The target is a DUF6922 domain-containing protein from the Patescibacteria group.

Target sequence: MIPKNLQGVLWSVGIDKLDLQKDKAYIINQVLAYGTWGQLKWLFRVYSKKEIKKIFVEKPQKDYVFPSFNFVKNFLLDLNHTSLNPAKYVKTFPRNLG

Starting minibinder sequence: DEERKERLRALARKIRKKLLDKVENGKIDEEDLFSIFFEALIVIFIIMTGDPEEAISEGKELAKEFLDKAEDLEEAINNFFDFLEWQIDRYQ

Structure prediction before any mutation:
Amino acid sequence: MIPKNLQGVLWSVGIDKLDLQKDKAYIINQVLAYGTWGQLKWLFRVYSKKEIKKIFVEKPQKDYVFPSFNFVKNFLLDLNHTSLNPAKYVKTFPRNLG
Amino acid sequence: DEERKERLRALARKIRKKLLDKVENGKIDEEDLFSIFFEALIVIFIIMTGDPEEAISEGKELAKEFLDKAEDLEEAINNFFDFLEWQIDRYQ
């Protein structure tokens, strides 16, 4: 069951209409980018770390700022030694400046 | 509001730099960092949950995890402040 308090994070679809398997990528990406600490703990209870890593790596979403991306990548997912392109995750904070 | 968030980001970055400098100079140890992380997390979790007992329990566990997962104190500080900026970014 998806907790009702996740509706604020899963804003595109009503909780009652979400499926944990069909909407896995949406749920994982939204909770990683926007969830509270308690909601993140729920995510790791529902999905394996391997599943969460797979979605994060294979289906990047540009929803992060740099520190949030670093926190998720390195602390939550233990991807410290994996080369990921930050441009696929981090919303551009300087546009075309070096 | 956005101005308040920007002030919090600036403050967090200033404190982050100060703590990193203290670690490099050997002026702060693991027990000091645990206390700093724990106190900050209690405040954050009280705001989020309204439950002081849960905030203390969750804050202690997460403060320990930041220190246990890190290879050194510099990494612990960087991970902790990445978490704080994650919280600021999403806080209304």

All structures and binding effects described here are computed predictions, not measurements.

## Round 1: E65I, E85R

What happens when the starting binder takes the mutations E65I and E85R?

The pair is predicted to weaken binding. Originally, Glu65 on binder helix 3 lies against target Phe75, and Glu85 on helix 4 against target Pro67. The variant cannot be placed reliably on the target, so the cause is unclear.

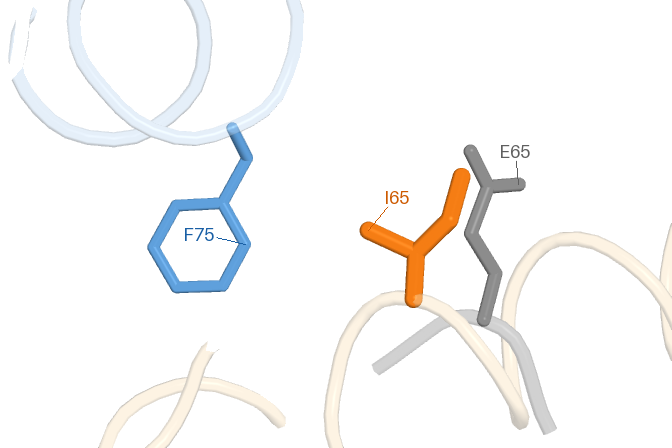
E65I beside target Phe75, with the old side chain gray, the new one orange and the target blue. Only one of the repeated predictions is pictured each time, with dashes for its possible hydrogen bonds; only those that persist from model to model count as bonds in the text.

## Round 2: K69R, E85D, D89K

How do K69R, E85D and D89K fare together?

They come out behind in the prediction, with no dependable bound structure. Binder Lys69, on helix 3, hydrogen-bonds to the backbone of target Phe75 and forms a salt bridge with target Asp78. Arginine keeps the charge but may fit differently. Binder Asp85 has less reach toward target Pro67, while Lys89 reverses a charge at the interface's edge. Any could contribute.

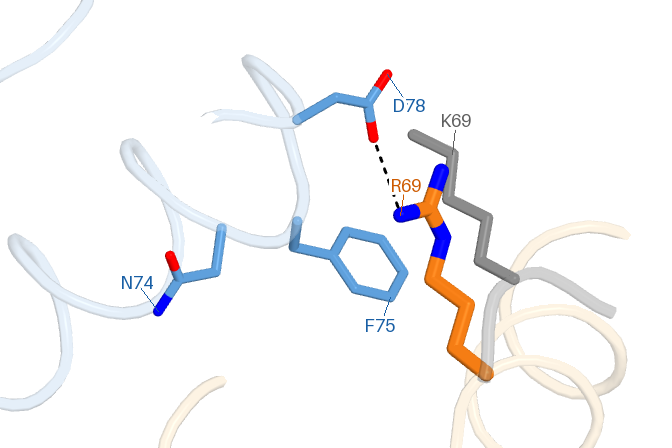
K69R near target Asn74, Phe75 and Asp78.

## Round 3: D82L, F83W

What do D82L and F83W do on binder helix 4?

They are expected to reduce affinity. Both original residues rest against target Phe71. Leucine removes a charge and tryptophan enlarges a ring, which might crowd this patch, though the variant's placement is too uncertain to tell.

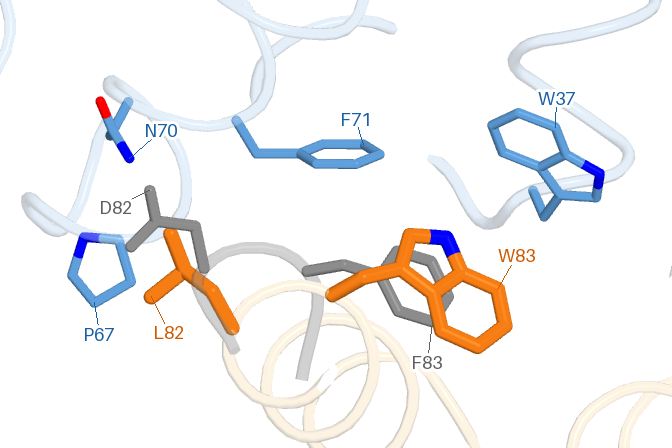
D82L and F83W among target Trp37, Pro67, Asn70 and Phe71.

## Round 4: F45L, L62I, F66H

How does the binder respond to F45L, L62I and F66H?

The combination is computed to be unfavorable and yields no trustworthy complex. Binder Phe45, on helix 2, joins Leu62 and Phe66, on helix 3, in covering the target's aromatic Trp37, Phe71 and Phe75. Reshaping this nonpolar surface and adding a polar histidine plausibly spoils the fit.

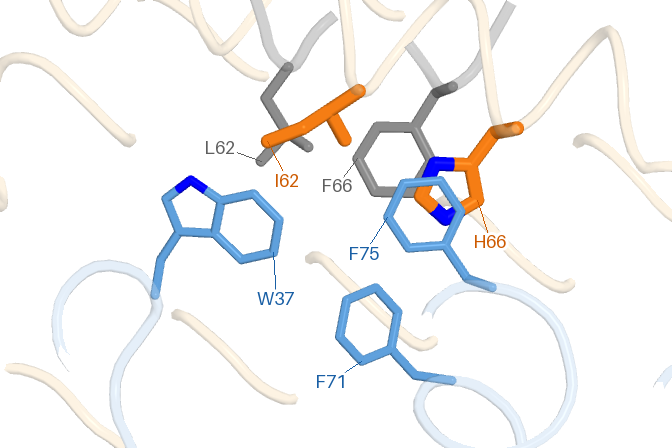
F66H and L62I facing target Trp37, Phe71 and Phe75.

## Round 5: L62M, E65I, W86Q

What follows from L62M, E65I and W86Q?

Predicted binding weakens, so the starting design is still the current lead. Binder Trp86, on helix 4, spreads across target Gly35, Thr36, Trp37, Leu40, Ser68 and Phe71. Glutamine probably covers less, but the other mutations alter residues touching target Phe75, and no reliable structure emerges to clarify their roles.

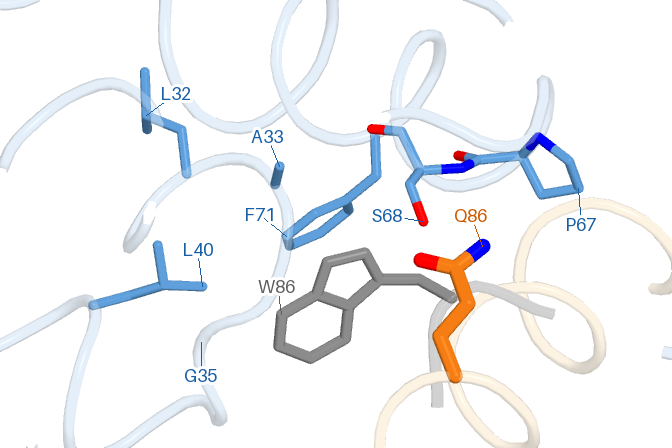
W86Q with target residues including Gly35, Leu40, Ser68 and Phe71.

## Round 6: W86H, R90Q

What is the effect of W86H with R90Q?

This pair is predicted to strengthen binding greatly, and the variant becomes the current lead. Binder His86 gives up much of tryptophan's packing but still touches target Ser68 and Phe71, and it gains hydrogen bonds to Ser68 and the target's Gly35 backbone. Binder Gln90 stays against target Tyr34, losing arginine's hydrogen bond to its backbone, while binder Phe66 parts from target Phe71.

A compact ring that can donate and accept hydrogen bonds seems to suit this partly polar site, although neither mutation is tested alone.

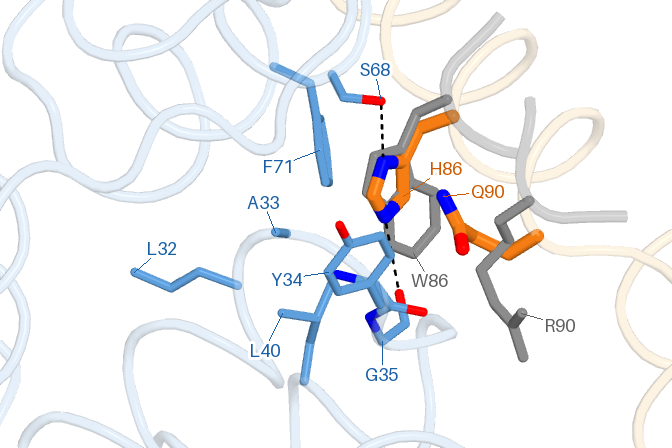
W86H and R90Q near target Tyr34, Gly35, Ser68 and Phe71.

## Round 7: F45E, E58A

Where do F45E and E58A leave the current lead?

The variant comes out far behind in the prediction, its binding position unresolved. Glutamate puts a charge where binder Phe45 meets target Trp37, and alanine cannot keep the salt bridge from binder Glu58 to target Lys41. Either change could be costly.

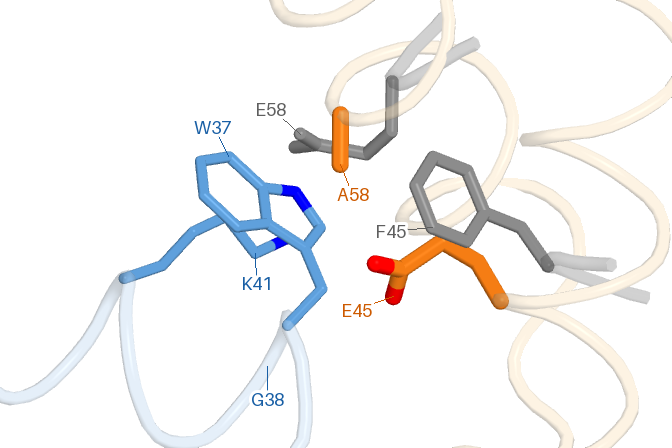
F45E and E58A beside target Trp37, Gly38 and Lys41.

## Round 8: D82I

How does D82I perform alone?

It is expected to reduce affinity sharply. Binder Asp82 touches target Pro67 and Phe71, nonpolar neighbors that might seem to invite isoleucine, yet no convincing complex results. Leucine here was also part of an unfavorable pair in round 3, suggesting that aspartate's small size or polarity matters.

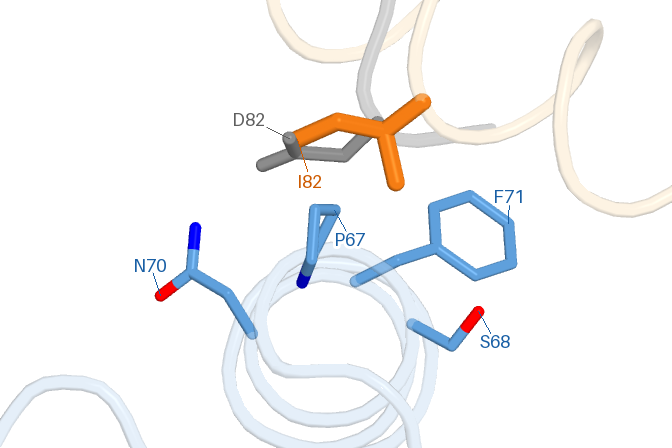
D82I near target Pro67, Ser68, Asn70 and Phe71.

## Round 9: F66M

What does F66M do on binder helix 3?

The mutation is computed to be unfavorable. Methionine keeps phenylalanine's contact with target Phe75. Binder Asp89 even gains contact with target Val65, and binder Gln90 a hydrogen bond to the backbone of target Ala33. The contacts do not explain the decline.

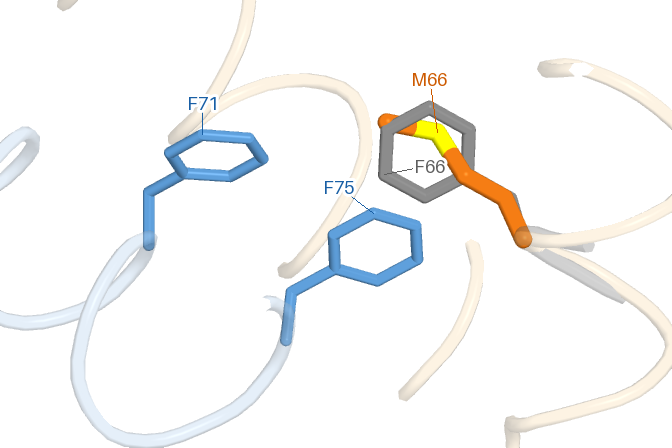
F66M beside target Phe71 and Phe75.

## Round 10: E58T

How does E58T compare with the current lead?

It is predicted to weaken binding substantially. Glu58, on binder helix 3, lies against target Lys41 and pairs with its charge. The shorter, neutral threonine only grazes target Trp37 and Lys41. Losing the salt bridge is the likely cause, consistent with round 7.

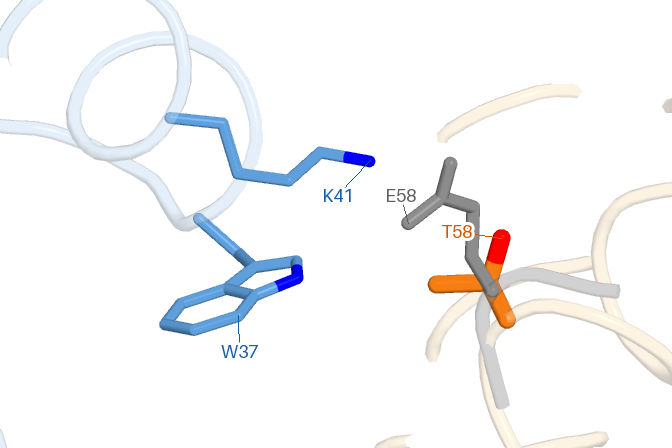
E58T near target Trp37 and Lys41.

## Round 11: F45A, L62R

What comes of combining F45A and L62R?

A large drop in affinity is expected, and the variant finds no clear seat on the target. Binder Phe45 and Leu62 both meet target Trp37, with Leu62 also reaching target Phe75. Removing a ring and introducing a charge probably disrupts this hydrophobic cluster.

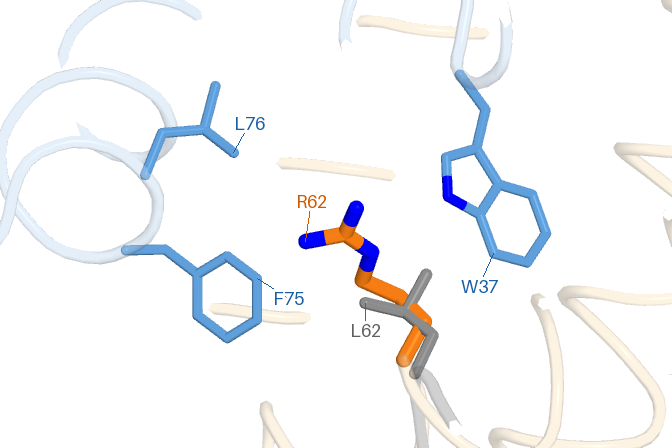
L62R among target Trp37, Phe75 and Leu76.

## Round 12: E65D, E85D, Q90D

What happens with the aspartate mutations E65D, E85D and Q90D?

Together they are computed to be strongly unfavorable. The original binder residues lean on target Phe75, Pro67 and Tyr34, respectively. Aspartate offers a shorter carbon chain for such packing, a possible explanation that the variant's uncertain structure cannot confirm.

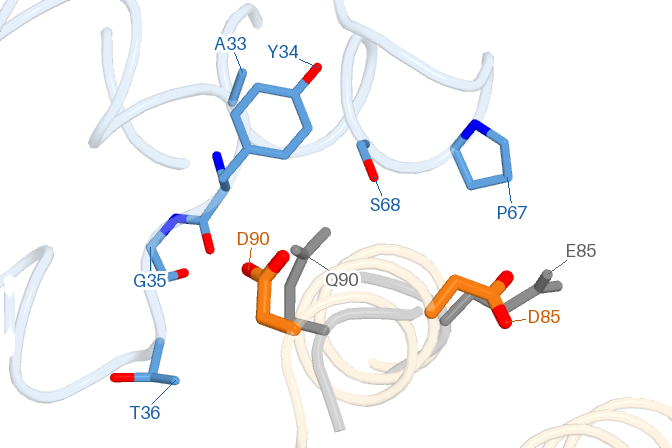
Q90D and E85D with target residues including Tyr34, Gly35 and Pro67.

## Round 13: M48E

How does M48E fare on binder helix 2?

It is expected to enhance affinity and joins the current lead. Methionine simply rests against target Thr36. Glutamate keeps that contact and adds hydrogen bonds to Thr36 and the backbone of target Gly38. These lie at the start of a target helix, where exposed backbone NH groups likely welcome a carboxylate.

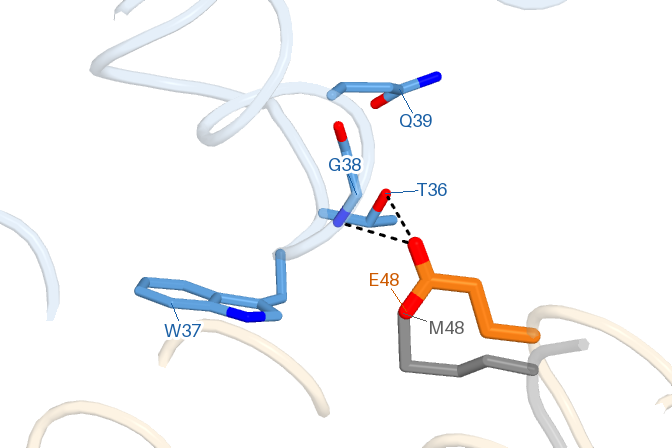
M48E beside target Thr36, Trp37, Gly38 and Gln39.

## Round 14: I36V

What is the effect of I36V, also on binder helix 2?

Predicted binding is essentially unchanged, and the current lead keeps Ile36. Neither side chain makes lasting contact with the target, which probably explains why trimming a carbon matters little.

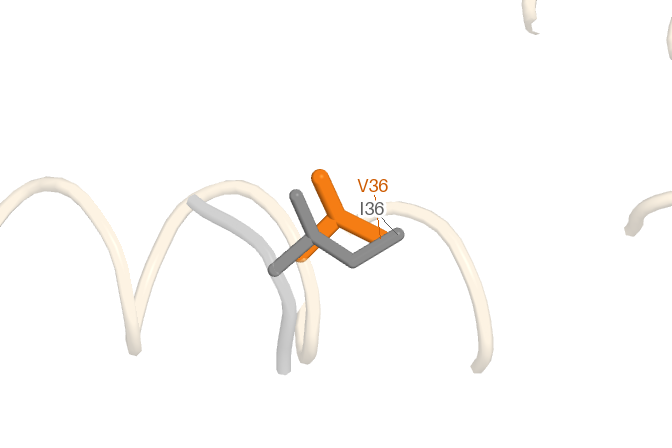
I36V, with no target residue close enough to be drawn.

## Round 15: F83N

What does F83N do on binder helix 4?

The variant comes out far behind in the prediction and cannot be positioned with confidence. Binder Phe83 contacts the rings of target Trp37 and Phe71. Small, polar asparagine is unlikely to replace that aromatic packing. Tryptophan was part of the unfavorable pair in round 3, so shape may matter too.

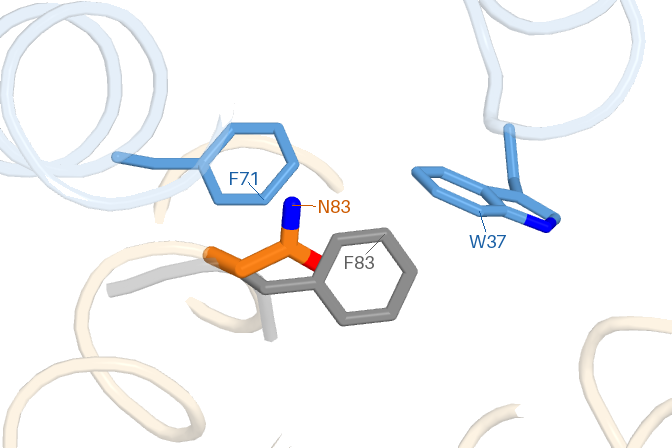
F83N laid onto the earlier design's pose, beside target Trp37 and Phe71.

## Round 16: K14R, V43G, D89L

How do K14R, V43G and D89L act together?

They are computed to be favorable, and all three enter the current lead. Binder Asp89 only brushes target Val65 and Ser68, whereas Leu89 settles against Val65. Binder Gln87 also gains contact with target Thr36. Binder positions 14 and 43, on helices 1 and 2, have no consistent target contact before or after. The nonpolar pairing of leucine with valine is thus a plausible explanation, but its contribution is not isolated.

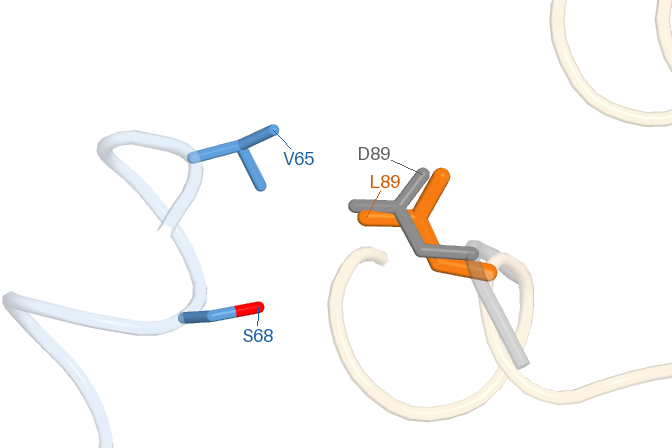
D89L near target Val65 and Ser68.

## Round 17: Q87L

What happens with Q87L on binder helix 4?

Binding is predicted to weaken markedly. Binder Gln87 lies against target Thr36 and hydrogen-bonds to the backbone of target Trp37. Leucine cannot make that bond and hardly reaches either residue. Binder Glu48 also loses its bond to target Gly38, and binder Gln90 its contact with Thr36, suggesting that Gln87 supports a wider polar network.

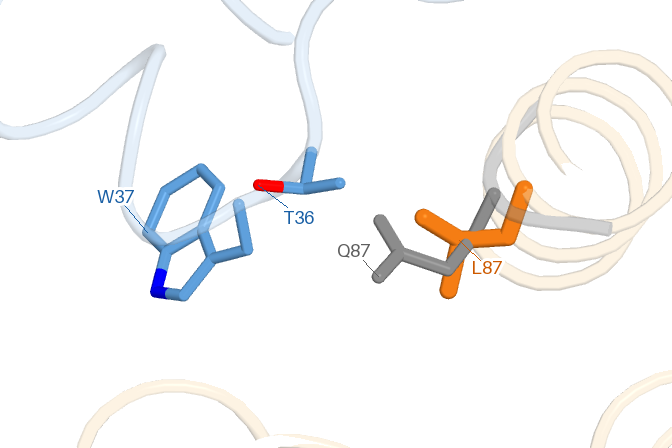
Q87L beside target Thr36 and Trp37.

## What the predictions favor

The best design comes from round 16 and carries K14R, V43G, M48E, W86H, D89L and R90Q. It comes out far ahead of the start in the prediction, with a confidently modelled interface.

Final sequence: DEERKERLRALARRIRKKLLDKVENGKIDEEDLFSIFFEALIGIFIIETGDPEEAISEGKELAKEFLDKAEDLEEAINNFFDFLEHQILQYQ

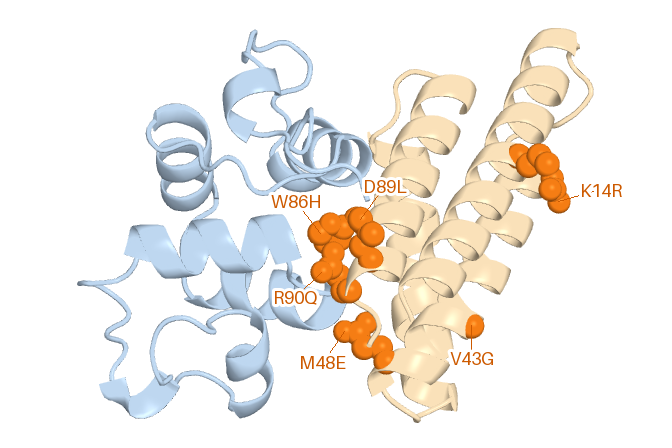
The final complex, with the target pale blue, the binder pale orange and side chains that differ from the start as orange spheres.

The predictions favor hydrophobic cover for the target's Trp37, Phe71 and Phe75, supplied by binder Phe45, Leu62, Phe66 and Phe83. Binder Leu89 extends the nonpolar contact to target Val65.

Beside this core, they favor hydrogen-bonding side chains. Binder Glu48, His86 and Gln87 engage the target from Gly35 to Gly38, with His86 also reaching target Ser68. Binder Glu58 and Lys69 offer complementary charges to target Lys41 and Asp78.

They argue against polar or charged replacements in the binder's hydrophobic cluster, removing the charge at 58, and shortening positions 65, 85 and 90 together. Added hydrophobicity needs the right site: replacing binder Asp82 with isoleucine or Gln87 with leucine is predicted to weaken binding greatly.